Side-chain changes in a minibinder against intestinal fatty acid-binding protein

The target was intestinal fatty acid-binding protein from Pteropodinae: MAFDGAWKTDRNENYDKFLEKMGVSMIKRKLAAHDNLKLIIKQEGNKFTVRESSTFRDIEIVFELGVTFNYSLADGTELSGTWSLEGNKLVGKFKRVDNGNELNAVREVIGGEMVQTYMYEGVEAKRIFKKQ

The starting binder was a 68-residue miniprotein: VPLSPEERRRRAEMMRLSERFADLVIAKKEREGERAYPKLRRLFRAFMRALERGNIAELREVIRELEQ

Predicted complex (target, then binder):
């Protein structure tokens, strides 16, 4: 499956500004800028199992395509939303529980890299992962 | 509502300690890699709890543990 494997953050684009727009404190943004997030992804049909390992935590998330689920960001922000497949892109549509604002994401595998794009309140950011 | 001079000083000290904490976390991660993660995760949670309570003594204690 295209997203399967171990992925490690290689570089970020505009990520600090995205986190600032999300309301993440300067101290947490400083830590996030130096964090090496690892994702281990396994797809089995419509079911995804994603392990997230970072300086902040080591968690496992299970979701099904098109099925609403809850997710807490590392800073404690609670989200509710879905992942779906649109062609070769994994498209996430989420809302923040605290204020209802939309947070959208796209994951796409291009040339051995996974590009994760975030969109929140007019700010776009990317995290680029390399397969391990 | 404006903060008292004392409360402003407390917030400034908590910010200074938070910057020190972040520098120490980054340095330990750079030196030790993922071996440091169990300690860093525990201390991060302890630091955030102390920060929420505004407990400067606990903030300093977490920093001392990280400096060792």
């Amino acid at each position: 499956m295209a997203f399967d494997g171990a992925w490690k953050t290689d570089r970020n684009e505009n990520y600090d500004k995205f986190l600032e727009k999300m309301g993440v404190s300067m101290i947490k943004r400083k830590l996030a800028a130096h964090d090496n997030l690892k994702l281990i992804i396994k797809q089995e049909g419509n079911k995804f199992t994603v392990r997230e390992s970072s300086t902040f935590r080591d968690i496992e998330i299970v979701f099904e395509l098109g099925v609403t689920f809850n997710y807490s960001l590392a800073d404690g922000t609670e989200l509710s939303g879905t992942w779906s497949l649109e062609g070769n892109k994994l498209v996430g549509k989420f809302k923040r529980v605290d204020n209802g604002n939309e947070l959208n994401a796209v994951r796409e595998v291009i040339g051995g890299e996974m590009v994760q794009t975030y969109m929140y309140e007019g700010v776009e950011a990317k995290r680029i992962f390399k397969k391990q | 509502v404006p903060l008292s001079p004392e409360e402003r000083r407390r917030r400034a000290e908590m910010m200074r300690l938070s910057e020190r904490f972040a520098d120490l976390v980054i340095a330990k991660k750079e030196r030790e890699g993922e071996r440091a993660y169990p300690k860093l995760r525990r201390l991060f949670r302890a630091f955030m709890r102390a920060l929420e309570r505004g407990n400067i003594a606990e903030l300093r204690e977490v920093i001392r543990e990280l400096e060792q």

All structures and binding outcomes described here were computed rather than measured.

Introducing E34D/Y37F gave looser predicted binding than the starting design, which remained the current lead. On the binder's second helix, Asp34 kept the salt bridge to target Lys38, and Phe37 still lay against target Ser54 and Thr55. These contacts did not explain the loss, and neither change could be singled out.

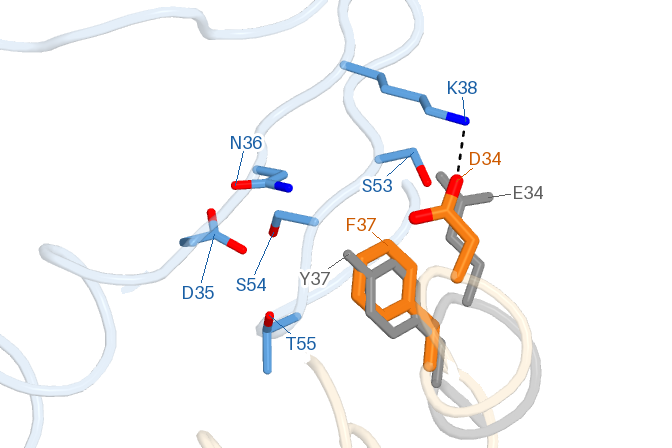
E34D/Y37F near target Lys38, Ser54 and Thr55, with old side chains gray, new ones orange and target residues blue. Throughout, dashed lines are the polar contacts of just the one model drawn; the discussion ignores those that don't recur across predictions.

The A22F/E34Y variant was predicted to perform far worse than the current lead. Ala22, on the binder's first helix, had rested against target Lys30 and Leu31, while Glu34 had paired with target Lys38. With both replaced by aromatic residues, the binder could not be placed reliably.

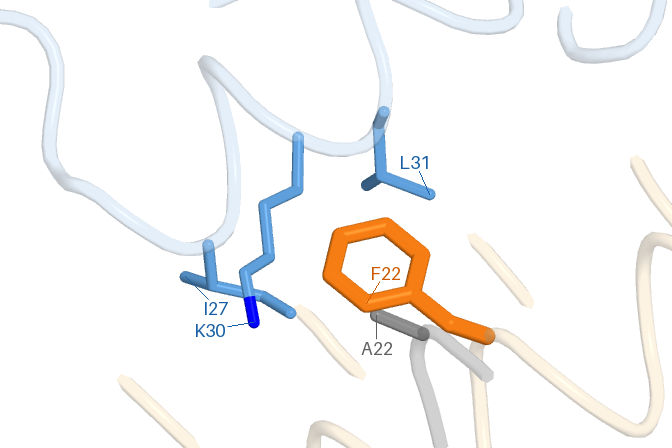
A22F with target Ile27, Lys30 and Leu31.

When the binder underwent E19K, its complex was expected to form about as readily. Glu19 had only grazed target Met26, Ile27 and Lys30. Lysine settled against Ile27 without evident benefit, and the change was not kept.

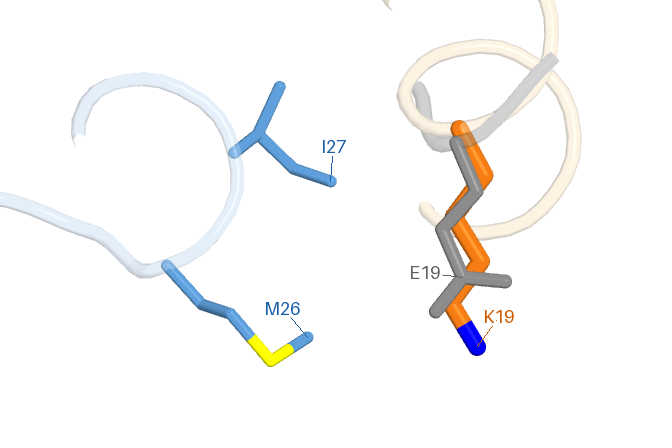
E19K beside target Met26 and Ile27.

What R41I did was sharply reduce predicted binding. Arg41, on the second helix, had hydrogen-bonded to the backbone of target Ser54 and lain along Phe56, Arg57 and Asp58. The variant had no dependable bound arrangement, perhaps because isoleucine's short, branched side chain lacks arginine's reach and polar tip.

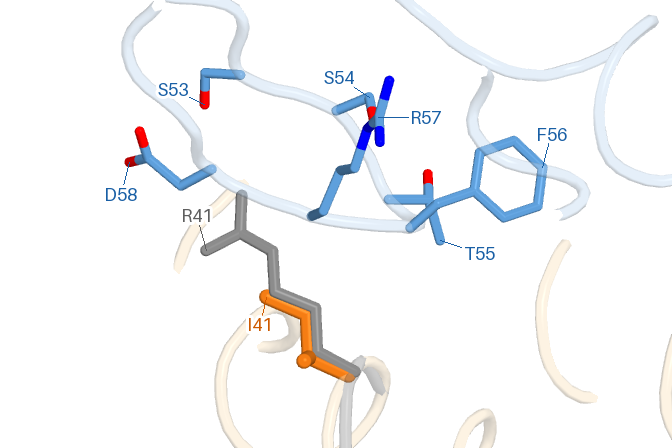
R41I laid onto the earlier design's pose, with target Ser53 through Asp58.

Predicted binding after R41K was weaker. Lysine preserved the bond to target Ser54 and formed a salt bridge with Asp58, but binder Glu34 lost its pairing with target Lys38. Positive charge alone apparently could not stand in for arginine.

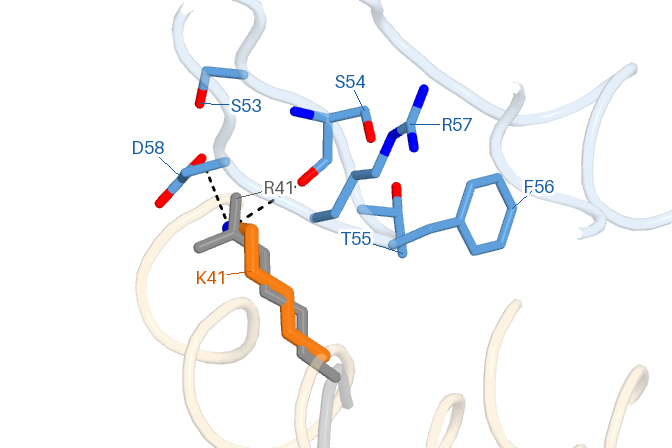
R41K with target Ser54, Phe56 and Asp58.

K29L on the binder left modelled binding about level with the current lead. Lys29, on the first helix, had hydrogen-bonded to target Asn36 and the His34 backbone, whereas leucine leaned on target Thr55. Other shifts, including a new salt bridge from binder Arg41 to target Asp58, may have compensated. Lysine was retained.

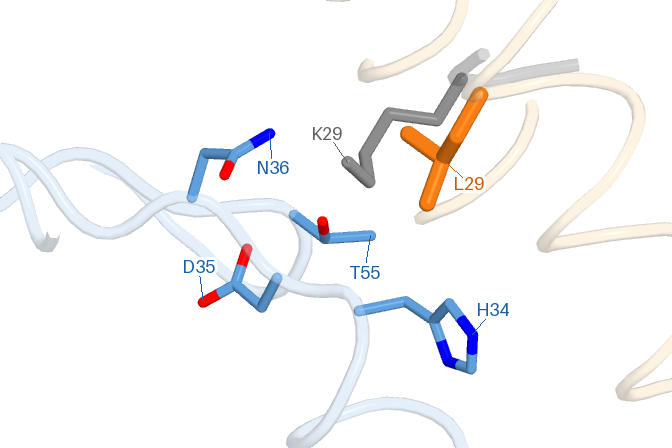
K29L among target His34, Asp35, Asn36 and Thr55.

Introducing R41W loosened predicted binding. Tryptophan reproduced arginine's bond to target Ser54 and its packing along Phe56 to Asp58, although binder Leu40 parted from target Thr55. The rigid ring may have suited this surface less well than a flexible chain.

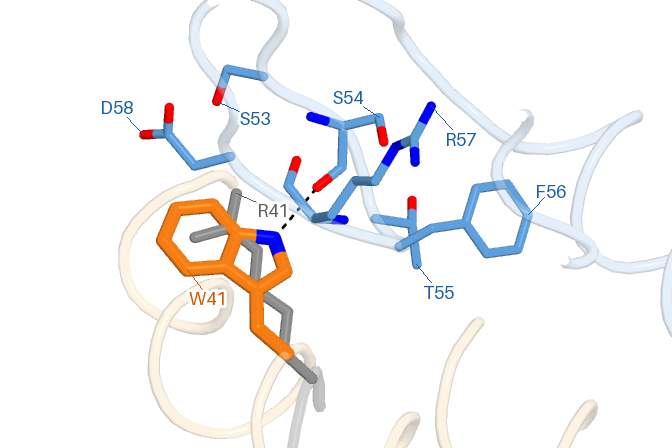
R41W alongside target Ser53 through Asp58.

The M48Q variant was predicted to perform on a par with the current lead and was not adopted. Met48, on the second helix, had rested on target Lys28, which glutamine scarcely reached. That contact seemed to contribute little.

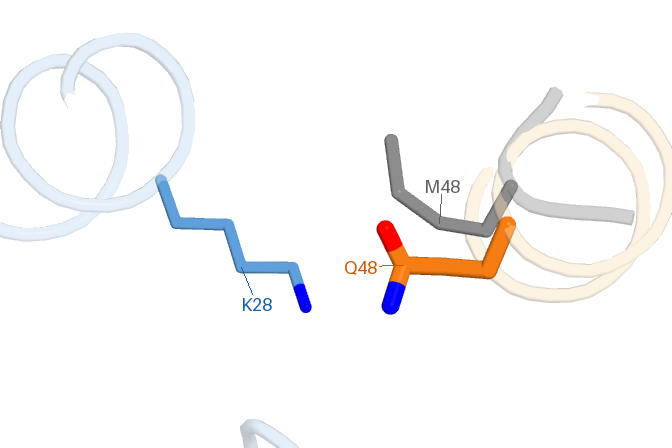
M48Q next to target Lys28.

With A22S, the complex was expected to form less readily. Serine stayed against target Lys30 but lost alanine's contact with Leu31. A hydroxyl was probably a poor match for the nonpolar surface offered by leucine and the lysine stem.

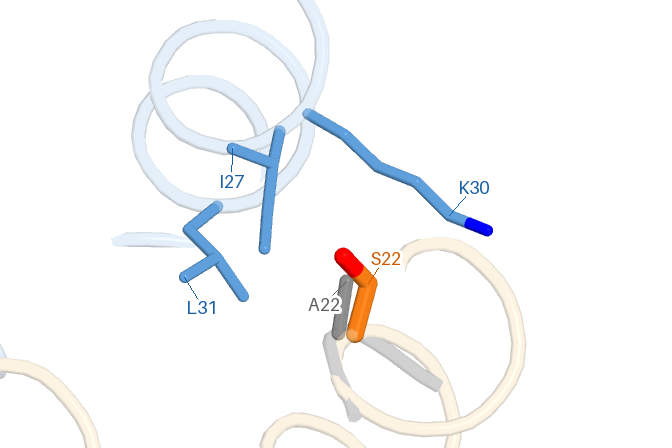
A22S with target Ile27, Lys30 and Leu31.

The effect of E34W was a large fall in computed binding. The salt bridge to target Lys38 disappeared, tryptophan found no lasting partner, and binder Arg41 drew away from target Asp58. This suggested that the acid at position 34 supplied an attraction that hydrophobic bulk could not replace.

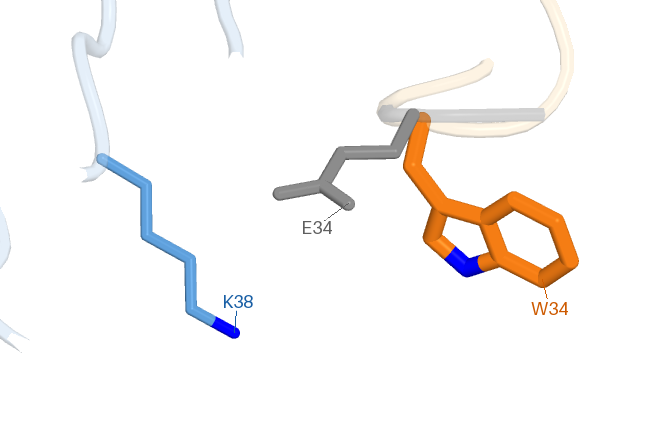
E34W near target Lys38.

Predicted binding after L24A/F44M was stronger, and this variant became the current lead. Binder position 24 had no persistent target contact before or after. On the second helix, Met44 kept phenylalanine's contacts with target Leu31 and Phe56 and added Thr55, which binder Leu40 released. Binder Arg41 gained a hydrogen bond to the target's Thr55 backbone and a salt bridge to Asp58. A slimmer residue at 44 may have let the helix seat better, but the two changes were not tested separately.

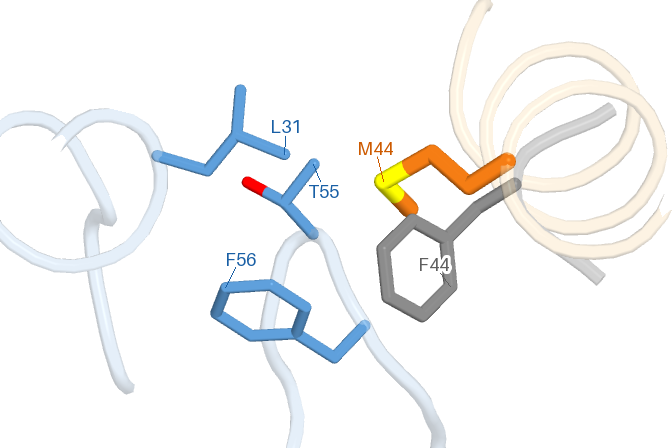
F44M against target Leu31, Thr55 and Phe56.

E19T/D23P on the binder brought predicted binding down. In the current lead, both Glu19 and Asp23 formed salt bridges with target Lys30, and neither replacement held a stable contact. Binder Ile26 also left target Lys30, and binder Phe47 left target Ile27. Lost charge pairing, distortion of the first helix by proline, or both could have been responsible.

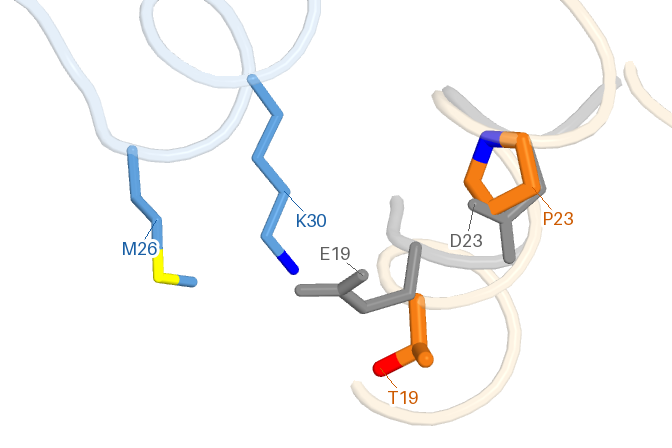
E19T/D23P with target Met26 and Lys30.

Introducing A22F alone gave far looser predicted binding. Where alanine had touched only target Lys30, phenylalanine also reached Leu31 and His34. However, binder Asp23 and Ile26 lost their hold on Lys30, and binder Arg41 lost its bond to target Thr55. The ring seemed to win its contacts by displacing those of other residues.

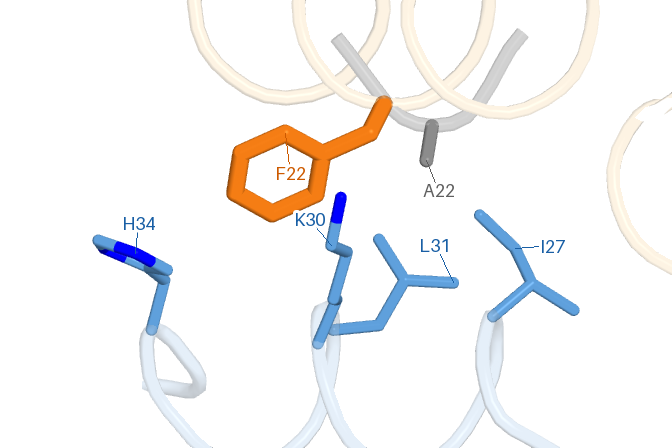
A22F among target Ile27, Lys30, Leu31 and His34.

The M44L variant was predicted to outperform the current lead and replaced it. Leucine retained target Leu31 and Phe56 while giving up Thr55. Binder Glu19, Ile26 and Leu40 picked up packing against target Met26, Leu31 and Thr55, respectively, although Arg41 lost its recently gained polar links. Leucine's compact, branched shape probably fitted this hydrophobic patch better.

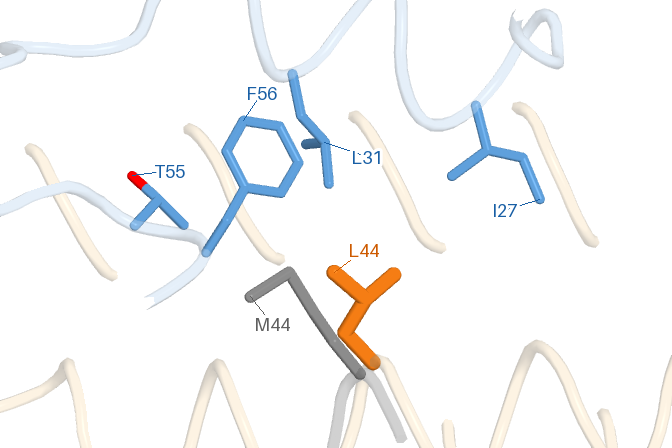
M44L with target Leu31, Thr55 and Phe56.

When the binder underwent M15D/E34S, its complex was expected to form less readily. Met15 had merely brushed target Met26, whereas Glu34 had paired with target Lys38, and neither new residue engaged the target steadily. The missing salt bridge was a plausible cause, though the effect of Asp15 could not be separated from it.

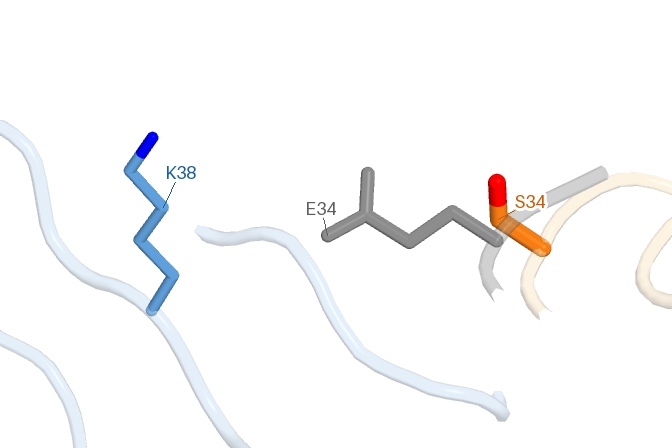
E34S near target Lys38.

What E34Y did by itself was greatly reduce modelled binding. Tyrosine forfeited the bridge to target Lys38 and made no lasting contact, even as binder Arg41 regained its links to target Thr55 and Asp58. As with tryptophan, an aromatic ring appeared a poor substitute for the acid.

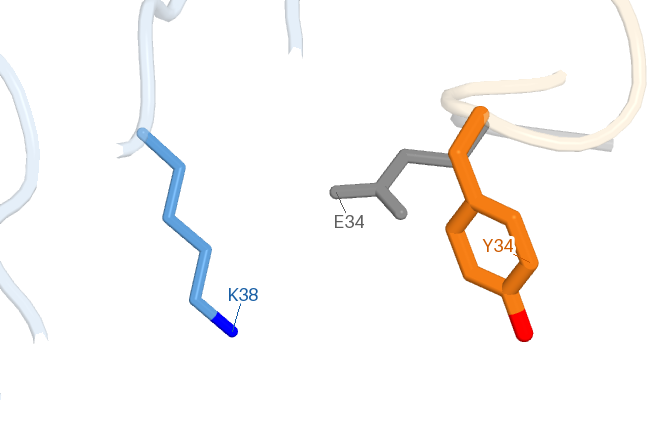
E34Y beside target Lys38.

Predicted binding after V25A was stronger, making this variant the current lead. Val25, on the first helix, had pressed against target Leu31, which alanine hardly met. Binder Arg41 recovered its bond to the target's Thr55 backbone and its bridge to Asp58, while Glu19, Ile26 and Leu40 shed the packing gained with M44L. Less bulk may have allowed a more favorable seating, though the contacts alone did not establish why.

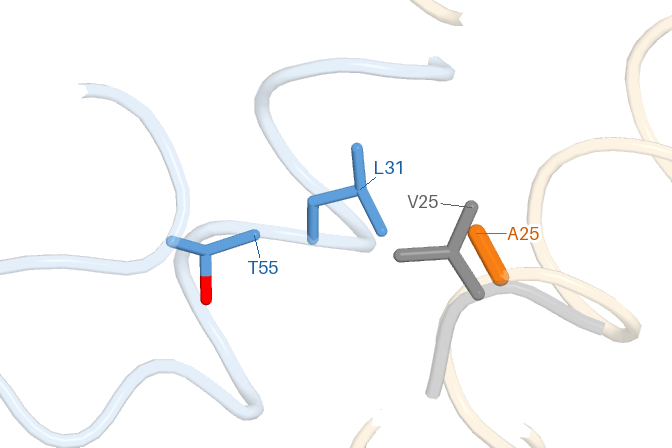
V25A with target Leu31 and Thr55.

K29E on the binder sent predicted binding far below that of the current lead. Glutamate exchanged lysine's hydrogen bonds to target His34 and Asn36 for one to Thr55, and placed a negative charge near target Asp35. Because neutral leucine had been tolerated earlier, repulsion was a likelier explanation than the lost bonds.

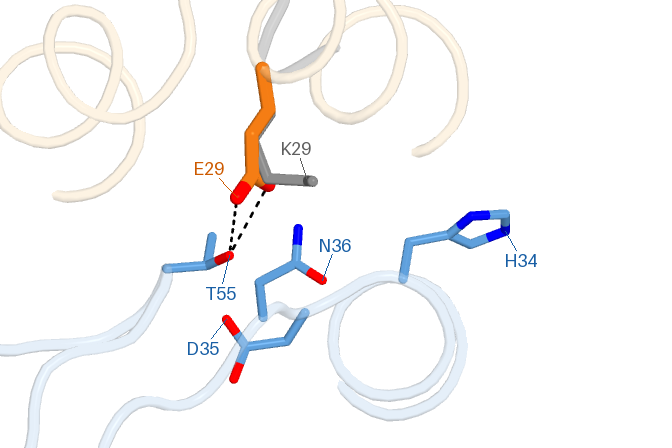
K29E among target His34, Asp35, Asn36 and Thr55.

The best design overall carried L24A/V25A/F44L and was predicted, with a confidently modelled interface, to bind far better than the starting binder: VPLSPEERRRRAEMMRLSERFADAAIAKKEREGERAYPKLRRLLRAFMRALERGNIAELREVIRELEQ

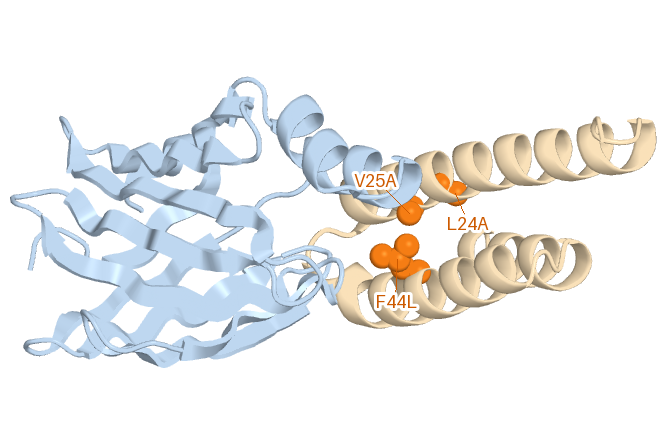
The final complex, with the target pale blue, the binder pale orange and side chains that differ from the start as orange spheres.

Taken together, the predictions favored a binder with a compact nonpolar center flanked by matched charges. On the second helix, they favored arginine at 41 to engage the target from Ser54 to Asp58, glutamate at 34 to meet target Lys38, and leucine at 44 against target Leu31 and Phe56. On the first helix, they favored alanine at 22 and 25, facing the target helix that bears Ile27, Lys30 and Leu31. Keeping the acids at 19 and 23 near Lys30 was less clearly supported, since 19 tolerated lysine and 23 was never changed alone. Binder Ser18, Phe21, Ile26, Tyr37, Phe47 and Met48 supplied the remaining packing.

The predictions disfavored a bulky or polar residue at binder position 22, an acid at 29 beside target Asp35, aromatic rings at 34, and every replacement tried for Arg41. Extra contact by a single side chain was no assurance of better predicted binding, and every change carried forward made a side chain smaller or more compact.